A binder for this site on a DUF1844 domain-containing protein from Terriglobia faced a mixed chemical problem. Greasy leucine, valine, methionine and phenylalanine side chains lay among polar groups on the target's helices, flanked by proline-rich loops. Covering such a surface means shielding its hydrocarbon from water without leaving polar atoms buried and unpaired.

Target sequence: MSENDIPLPPASFEFLVLSFRVQAEMQLGLNPYGNEPAEPNLPFARHSIDMLAMIQEKTKGNLSLEEQRLIENSLTELRFRYMHVFEEQKKKAAEPAPAPTDAPTPADPS

Starting design, a 65-residue minibinder that met the target with two helices: MSERTRIILLFAFITYLGVAIGYYEAYKRIEKVEKDPEKLEEVKKRIRWLAKQIKKAKKIIKMLM

Backbone model:
Amino acid sequence: MSENDIPLPPASFEFLVLSFRVQAEMQLGLNPYGNEPAEPNLPFARHSIDMLAMIQEKTKGNLSLEEQRLIENSLTELRFRYMHVFEEQKKKAAEPAPAPTDAPTPADPS
Amino acid sequence: MSERTRIILLFAFITYLGVAIGYYEAYKRIEKVEKDPEKLEEVKKRIRWLAKQIKKAKKIIKMLM
């Protein structure tokens, strides 16, 4: 098999969008082909989503209907997943330490 | 999964692997020279996280091949 027979990804808008989508999904801790949750990194994920949003804006008016659907659906889903992860991290950061065994005096709660 | 979709996803994960390795190597260089203990600890956390990302990306690439 010669080097010229080795496949390359297509030079297409679809590949560009899916590359950023995969990047953001991995950075959000999503693993569509594995079975274990991964630790998210929201700053990295936000940057990847922002890059894709910039690409959408720069290509506005120059996409087929199918390309428009792909990038819009990708951004919508990624933003939803980002917010979900953000709320989960906020919830974990607000979780109390194990409850203390010495509760306040009874005069306080009544 | 179609053969076309598999090839696209395979190379999308290869692209991410390259990005993650690039970040890993950059933070390793920063680690060598950073003197602020709080910044250094953040850099080390990013290095550890990126090492895990690299491992996961490699596993997914094997599954798609």

All structures and binding effects described here were predicted by computer, and none was measured. In each round, a script mutated the best design so far, called the reference.

## Round 1: Phe11Val/Trp49Tyr

Phe11, on the binder's first helix, rested against target Pro7, Leu8, Pro9 and Phe15. Trp49, on the second, touched target Gln27, Glu39, Asn41 and Phe44 and hydrogen-bonded to the Glu39 backbone. Phe11Val/Trp49Tyr made predicted binding far worse. The variant could not be placed reliably, perhaps because two large aromatic contacts shrank at once.

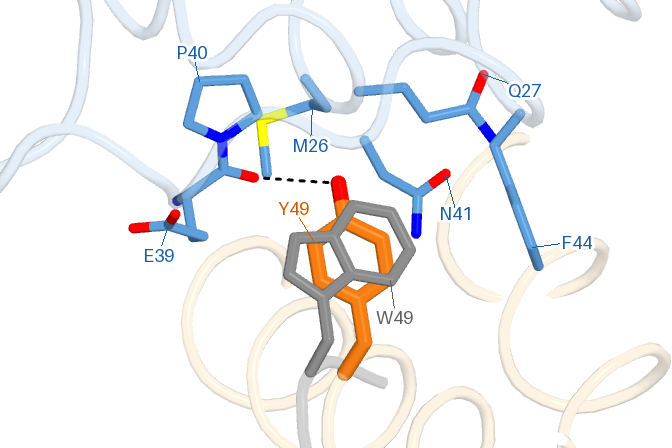
Trp49Tyr, with the old side chain gray, the new one orange, and target residues including Gln27, Glu39 and Phe44 blue. Dashes in these pictures mark polar contacts in a single prediction; the text counts only contacts that most of the models share.

## Round 2: Arg46Phe

Arg46, on the binder's second helix, only grazed target Phe44. The Arg46Phe variant was predicted to bind much less strongly than the reference. No dependable bound structure emerged, and the arginine's slight contact did not explain so large a loss.

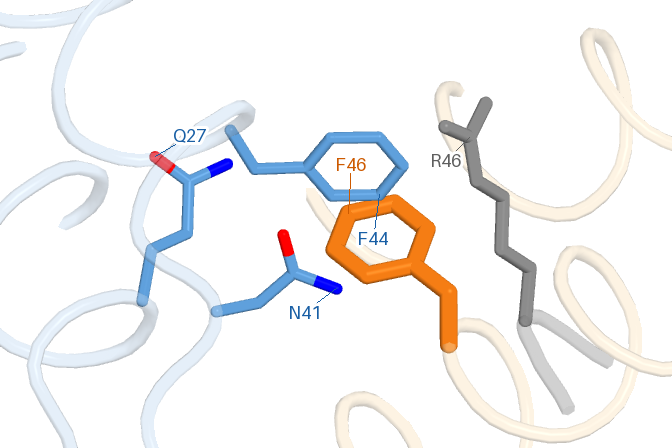
Arg46Phe, overlaid on the earlier design's pose, near target Gln27, Asn41 and Phe44.

## Round 3: Ile8Met

Ile8, on the binder's first helix, lay against target Pro10 and Leu18. In the prediction, Ile8Met looked like a far better binder, and it became the reference. Methionine kept both partners and added target Glu14 and Phe15, while binder Leu9 and Ala12 reached target Leu18. A flexible side chain without isoleucine's branch beside the backbone probably let the helix settle more snugly.

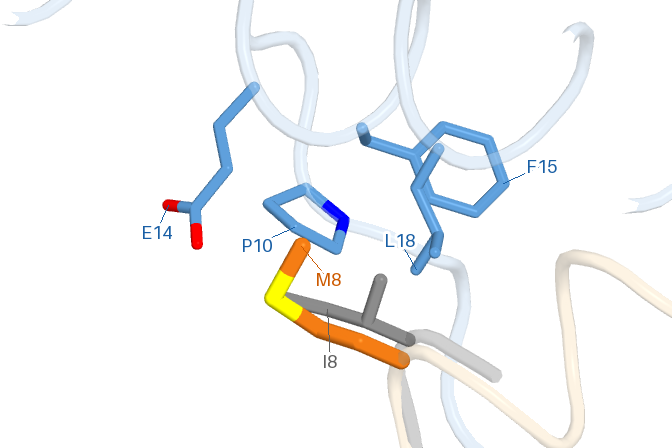
Ile8Met among target Pro10, Glu14, Phe15 and Leu18.

## Round 4: Thr5Val/Trp49Arg

Thr5, early in the binder's first helix, had no lasting target contact, whereas Trp49 spanned target Gln27, Glu39, Asn41 and Phe44. Thr5Val/Trp49Arg sharply weakened predicted binding and left the binder's placement uncertain. Exchanging a broad ring for a flexible, charged chain was the likelier cause, though neither mutation was tested alone.

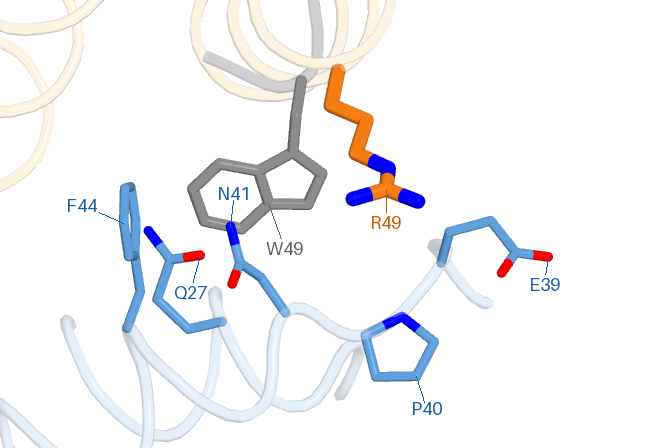
Trp49Arg beside target Gln27, Glu39, Asn41 and Phe44.

## Round 5: Phe11Tyr/Ile60Gln

Binder Phe11 sat against the target's Pro7 to Pro9 stretch and Phe15, and Ile60, on the second helix, covered target Met26 and Tyr33. Phe11Tyr/Ile60Gln was computed to bind far less strongly than the reference. Tyrosine kept the ring's contacts, added target Ile6 and hydrogen-bonded to the Pro7 backbone. Glutamine hydrogen-bonded to target Asn31 but left Met26. The new bonds may not have repaid the cost of placing a polar amide on a greasy patch.

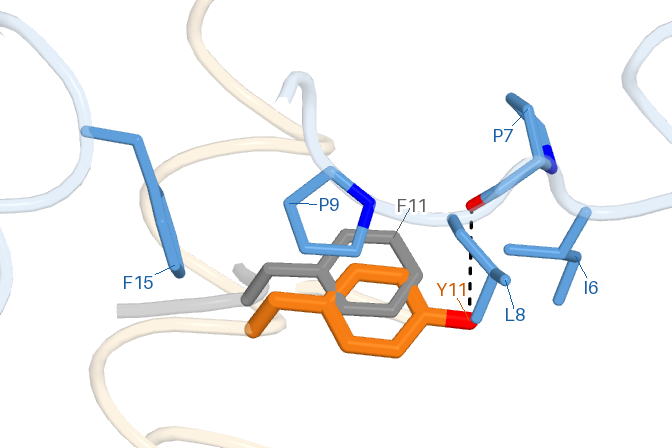
Phe11Tyr against target Ile6, Pro7, Leu8, Pro9 and Phe15.

## Round 6: Met8Ile/Trp49Thr

Binder Met8 touched target Pro10, Glu14, Phe15 and Leu18, while Trp49 lay between the target's Glu39 loop and Phe44. Met8Ile/Trp49Thr looked like a far worse binder in the model, with no convincing bound arrangement. It undid the gain of round 3, and little threonine probably could not fill the tryptophan's space.

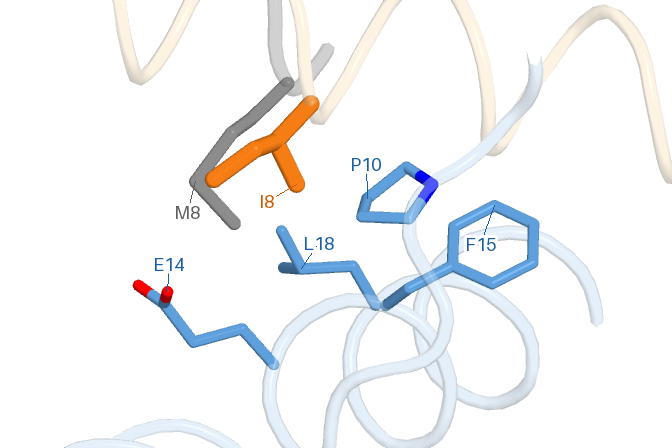
Met8Ile with target Pro10, Glu14, Phe15 and Leu18.

## Round 7: Phe13Val

Phe13, on the binder's first helix, contacted target Val22, Met26 and Tyr33. Phe13Val made predicted binding worse. Valine merely brushed Val22, and binder Leu9 lost target Leu18. Despite some new contacts along the second helix, valine seemed too short to stand in for a ring.

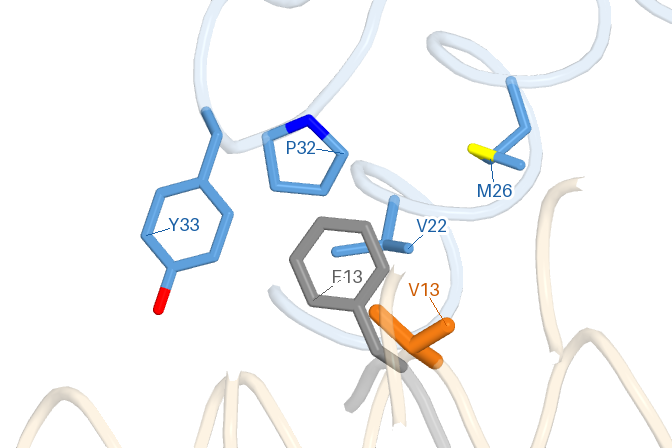
Phe13Val facing target Val22, Met26, Pro32 and Tyr33.

## Round 8: Leu50Phe/Ile60Met

On the binder's second helix, Leu50 had no consistent partner and Ile60 touched target Met26 and Tyr33. Leu50Phe/Ile60Met was expected to bind much more weakly than the reference. The new phenylalanine reached target Phe44, but binder Trp49 lost that contact, and the methionine held target Tyr33 without Met26. Competition for Phe44 or a poorer fit at position 60 could have been responsible.

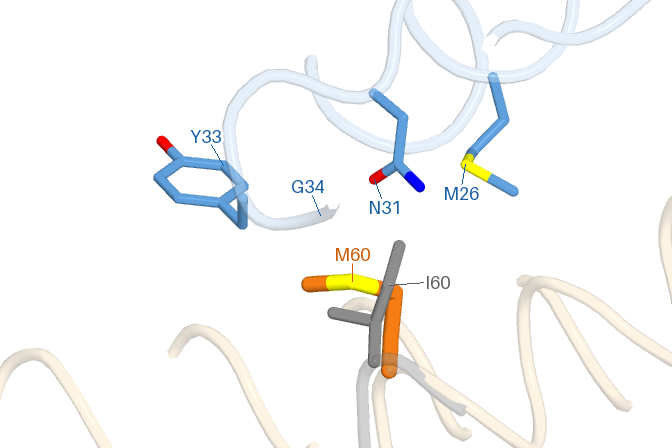
Ile60Met near target Met26, Asn31 and Tyr33.

## Round 9: Phe11Met

Binder Phe11 still nestled against target Pro7, Leu8, Pro9 and Phe15. The modelled Phe11Met variant looked like a worse binder than the reference. Methionine touched the same residues, so the partners alone gave no explanation. A flat, rigid ring may simply have fitted them better.

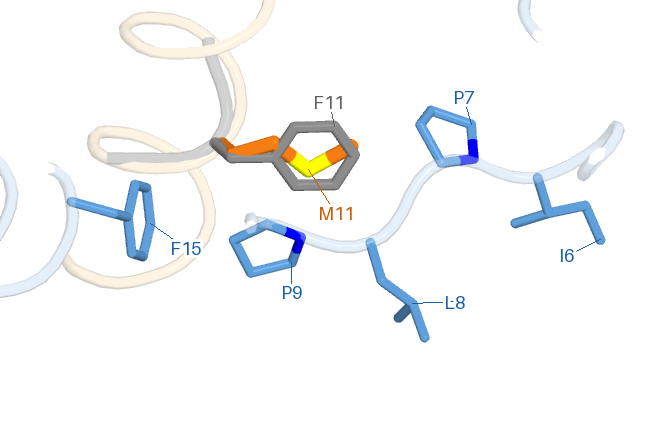
Phe11Met beside target Pro7, Leu8, Pro9 and Phe15.

## Round 10: Tyr16Leu

Tyr16, midway along the binder's first helix, lay across target Gln23, Met26 and Gln27. Tyr16Leu made computed binding far worse, and no trustworthy complex resulted. A long aromatic side chain with a polar tip plausibly suited this mix of methionine and glutamines better than a shorter, wholly greasy one.

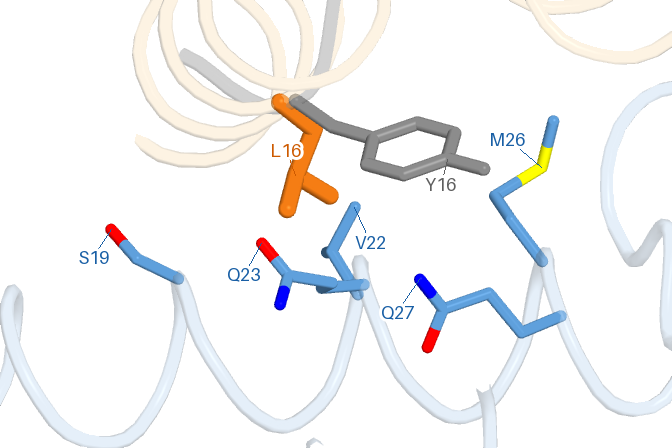
Tyr16Leu, superimposed on the earlier design's pose, with target Gln23, Met26 and Gln27.

## Round 11: Phe13His/Lys56Tyr

Binder Phe13 touched target Val22, Met26 and Tyr33. Lys56, on the second helix, formed a salt bridge with target Glu36, hydrogen-bonded to the Pro37 backbone and touched Ala38. Phe13His/Lys56Tyr was predicted to bind more strongly and became the reference.

Histidine kept target Val22 and hydrogen-bonded to Asn31. Tyrosine spread over target Met26, Asn31, Gly34 and Ala38 and hydrogen-bonded to the Glu36 backbone. Fuller coverage of this loop may have outweighed the lost salt bridge, but neither mutation could be credited alone.

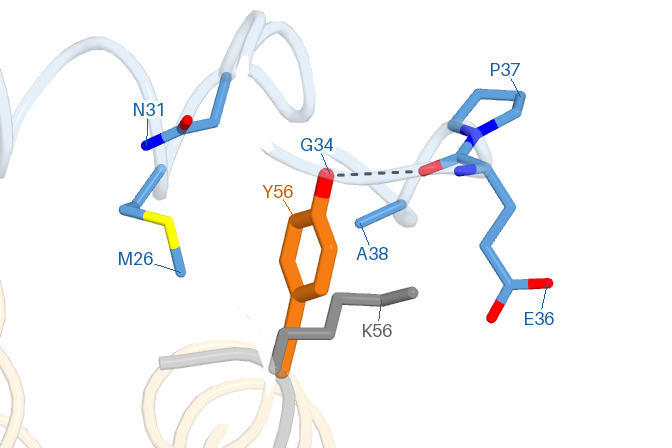
Lys56Tyr with target Met26, Asn31, Glu36 and Ala38.

## Round 12: Thr15Asn/Tyr56Leu

Thr15, on the binder's first helix, skimmed target Phe15, while Tyr56 stretched from target Met26 across the adjoining loop. Thr15Asn/Tyr56Leu looked like a better binder in the prediction, and both mutations were carried forward. Asparagine only lightly touched target Phe15 and Ser19. Leucine retained target Met26 and Asn31, but the hydrogen bonds from binder positions 13 and 56 disappeared. These contacts did not account for the gain, although they hinted that compact packing at position 56 was enough.

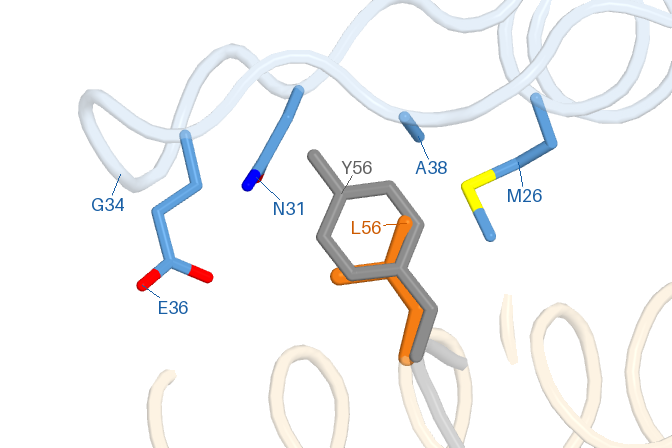
Tyr56Leu near target Met26, Asn31, Glu36 and Ala38.

## Round 13: Gln53Ile

Gln53, on the binder's second helix, hydrogen-bonded to the backbone of target Met26. Gln53Ile greatly weakened predicted binding. Isoleucine leaned on Met26 but could not make that bond, and a new one from binder Tyr16 to target Gln27 did not compensate. The target backbone was probably left without a needed polar partner.

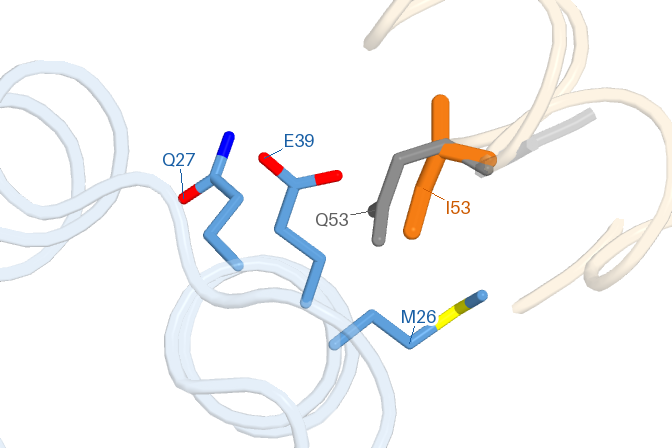
Gln53Ile beside target Met26, Gln27 and Glu39.

## Round 14: Arg4Met/Met8Leu

On the binder's first helix, Arg4 formed a salt bridge with target Glu14, and Met8 touched target Pro10, Glu14, Phe15 and Leu18. Arg4Met/Met8Leu was predicted to bind about as strongly as the reference and was not adopted. The salt bridge vanished, leucine kept only Pro10, and binder Asn15 gained a hydrogen bond to target Ser19. Leucine also lacks a branch beside the backbone, so that shape may have mattered more than methionine's extra contacts.

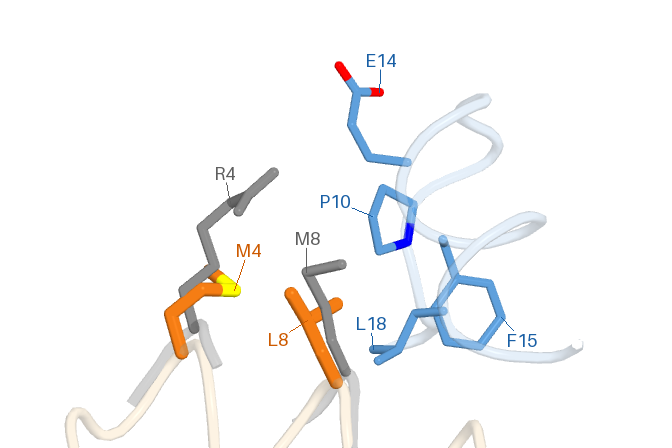
Arg4Met/Met8Leu with target Pro10, Glu14, Phe15 and Leu18.

## Round 15: Phe11Tyr/Val19Ile

Binder Phe11 now touched target Leu8, Pro9 and Phe15, and Val19, on the same helix, just reached target Gln23. In the model, Phe11Tyr/Val19Ile looked neither better nor worse, so the reference stayed. Tyrosine preserved the ring's contacts and hydrogen-bonded to the target's Pro7 backbone, while isoleucine remained peripheral. This apparent tolerance of tyrosine pointed to Ile60Gln as the likelier liability in round 5.

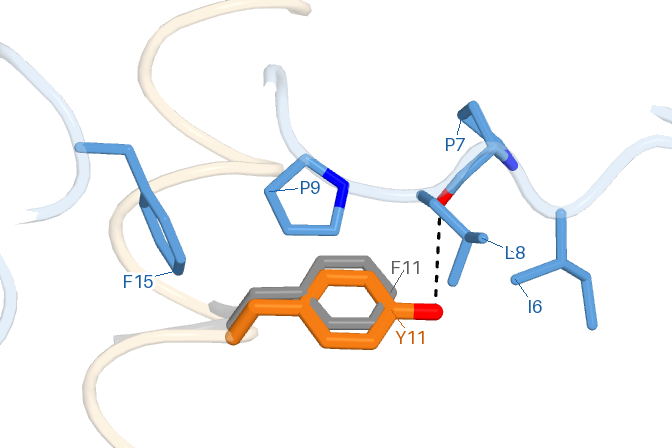
Phe11Tyr alongside target Pro7, Leu8, Pro9 and Phe15.

## Round 16: Leu9Ala/Leu56Tyr

Binder Leu9 rested on target Leu18, and binder Leu56 on target Met26 and Asn31. Leu9Ala/Leu56Tyr made predicted binding far worse. Alanine scarcely reached target Leu18 or Tyr33, while tyrosine regained target Ala38 and its bond to the Glu36 backbone. Lost hydrophobic bulk at position 9 was a plausible cause, though partly reversing round 12 may also have hurt.

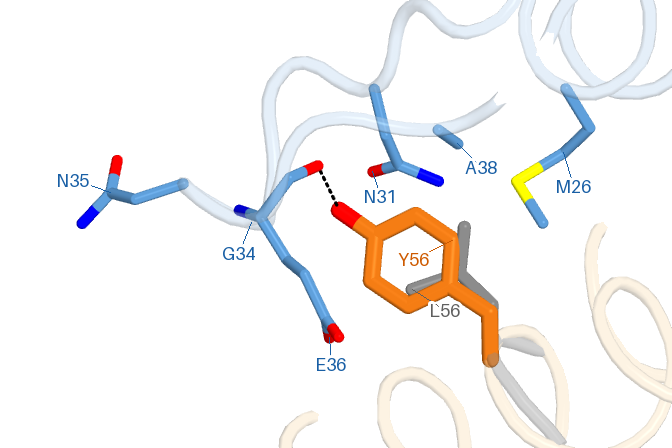
Leu56Tyr against target Met26, Asn31, Glu36 and Ala38.

## Round 17: Leu56Ser/Ile60Trp

Binder Leu56 and Ile60 shared target Met26 and touched target Asn31 and Tyr33, respectively. Leu56Ser/Ile60Trp was computed to bind less strongly than the reference. Tryptophan covered target Met26, Asn31, Pro32 and Tyr33, but serine made only faint contact with Met26. Either the larger ring fitted poorly or it may have failed to make up for the missing leucine.

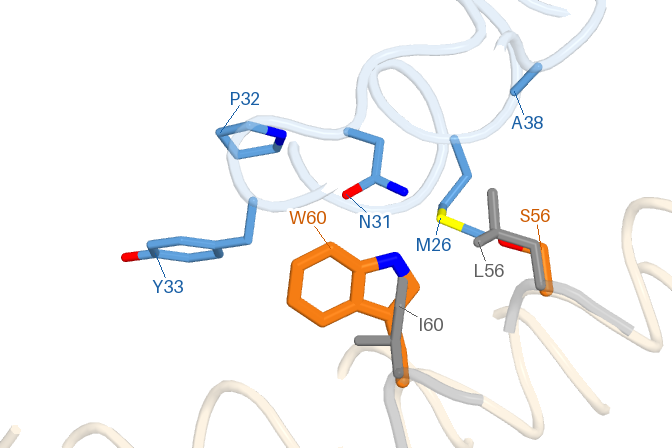
Leu56Ser/Ile60Trp near target Met26, Asn31, Pro32 and Tyr33.

## What the predictions favored

The best design came from round 12. It carried Ile8Met/Phe13His/Thr15Asn/Lys56Leu and was predicted to bind far better than the start, with a confidently modelled interface.

Final sequence: MSERTRIMLLFAHINYLGVAIGYYEAYKRIEKVEKDPEKLEEVKKRIRWLAKQIKLAKKIIKMLM

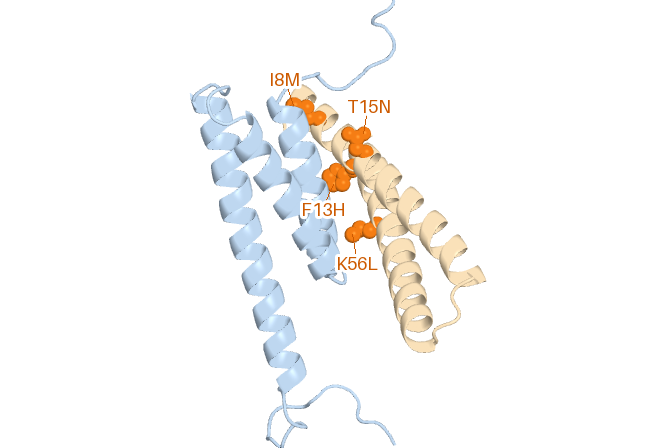
The final complex, with the target pale blue, the binder pale orange and the side chains that differ from the start as orange spheres.

On the binder's first helix, the predictions favored an aromatic ring at position 11 against target Pro9 and Phe15, and tyrosine at 16 across target Gln23, Met26 and Gln27. Position 8 preferred methionine to isoleucine, with leucine tolerated in a paired change. Position 13, over target Val22, fared better with a ring, and leucine at 9 seemed worth keeping.

On the second helix, they favored Trp49 and Gln53, each hydrogen-bonded to the target backbone, along with Arg46 near target Phe44 and the medium-sized hydrophobic pair Leu56 and Ile60 around target Met26. The evidence for positions 9, 49, 56 and 60 came only from paired mutations, so it was less direct. The changes to avoid, by these predictions, were shrinking the aromatic anchors, making positions 46 or 53 greasy, and putting serine or glutamine in place of the hydrophobic pair.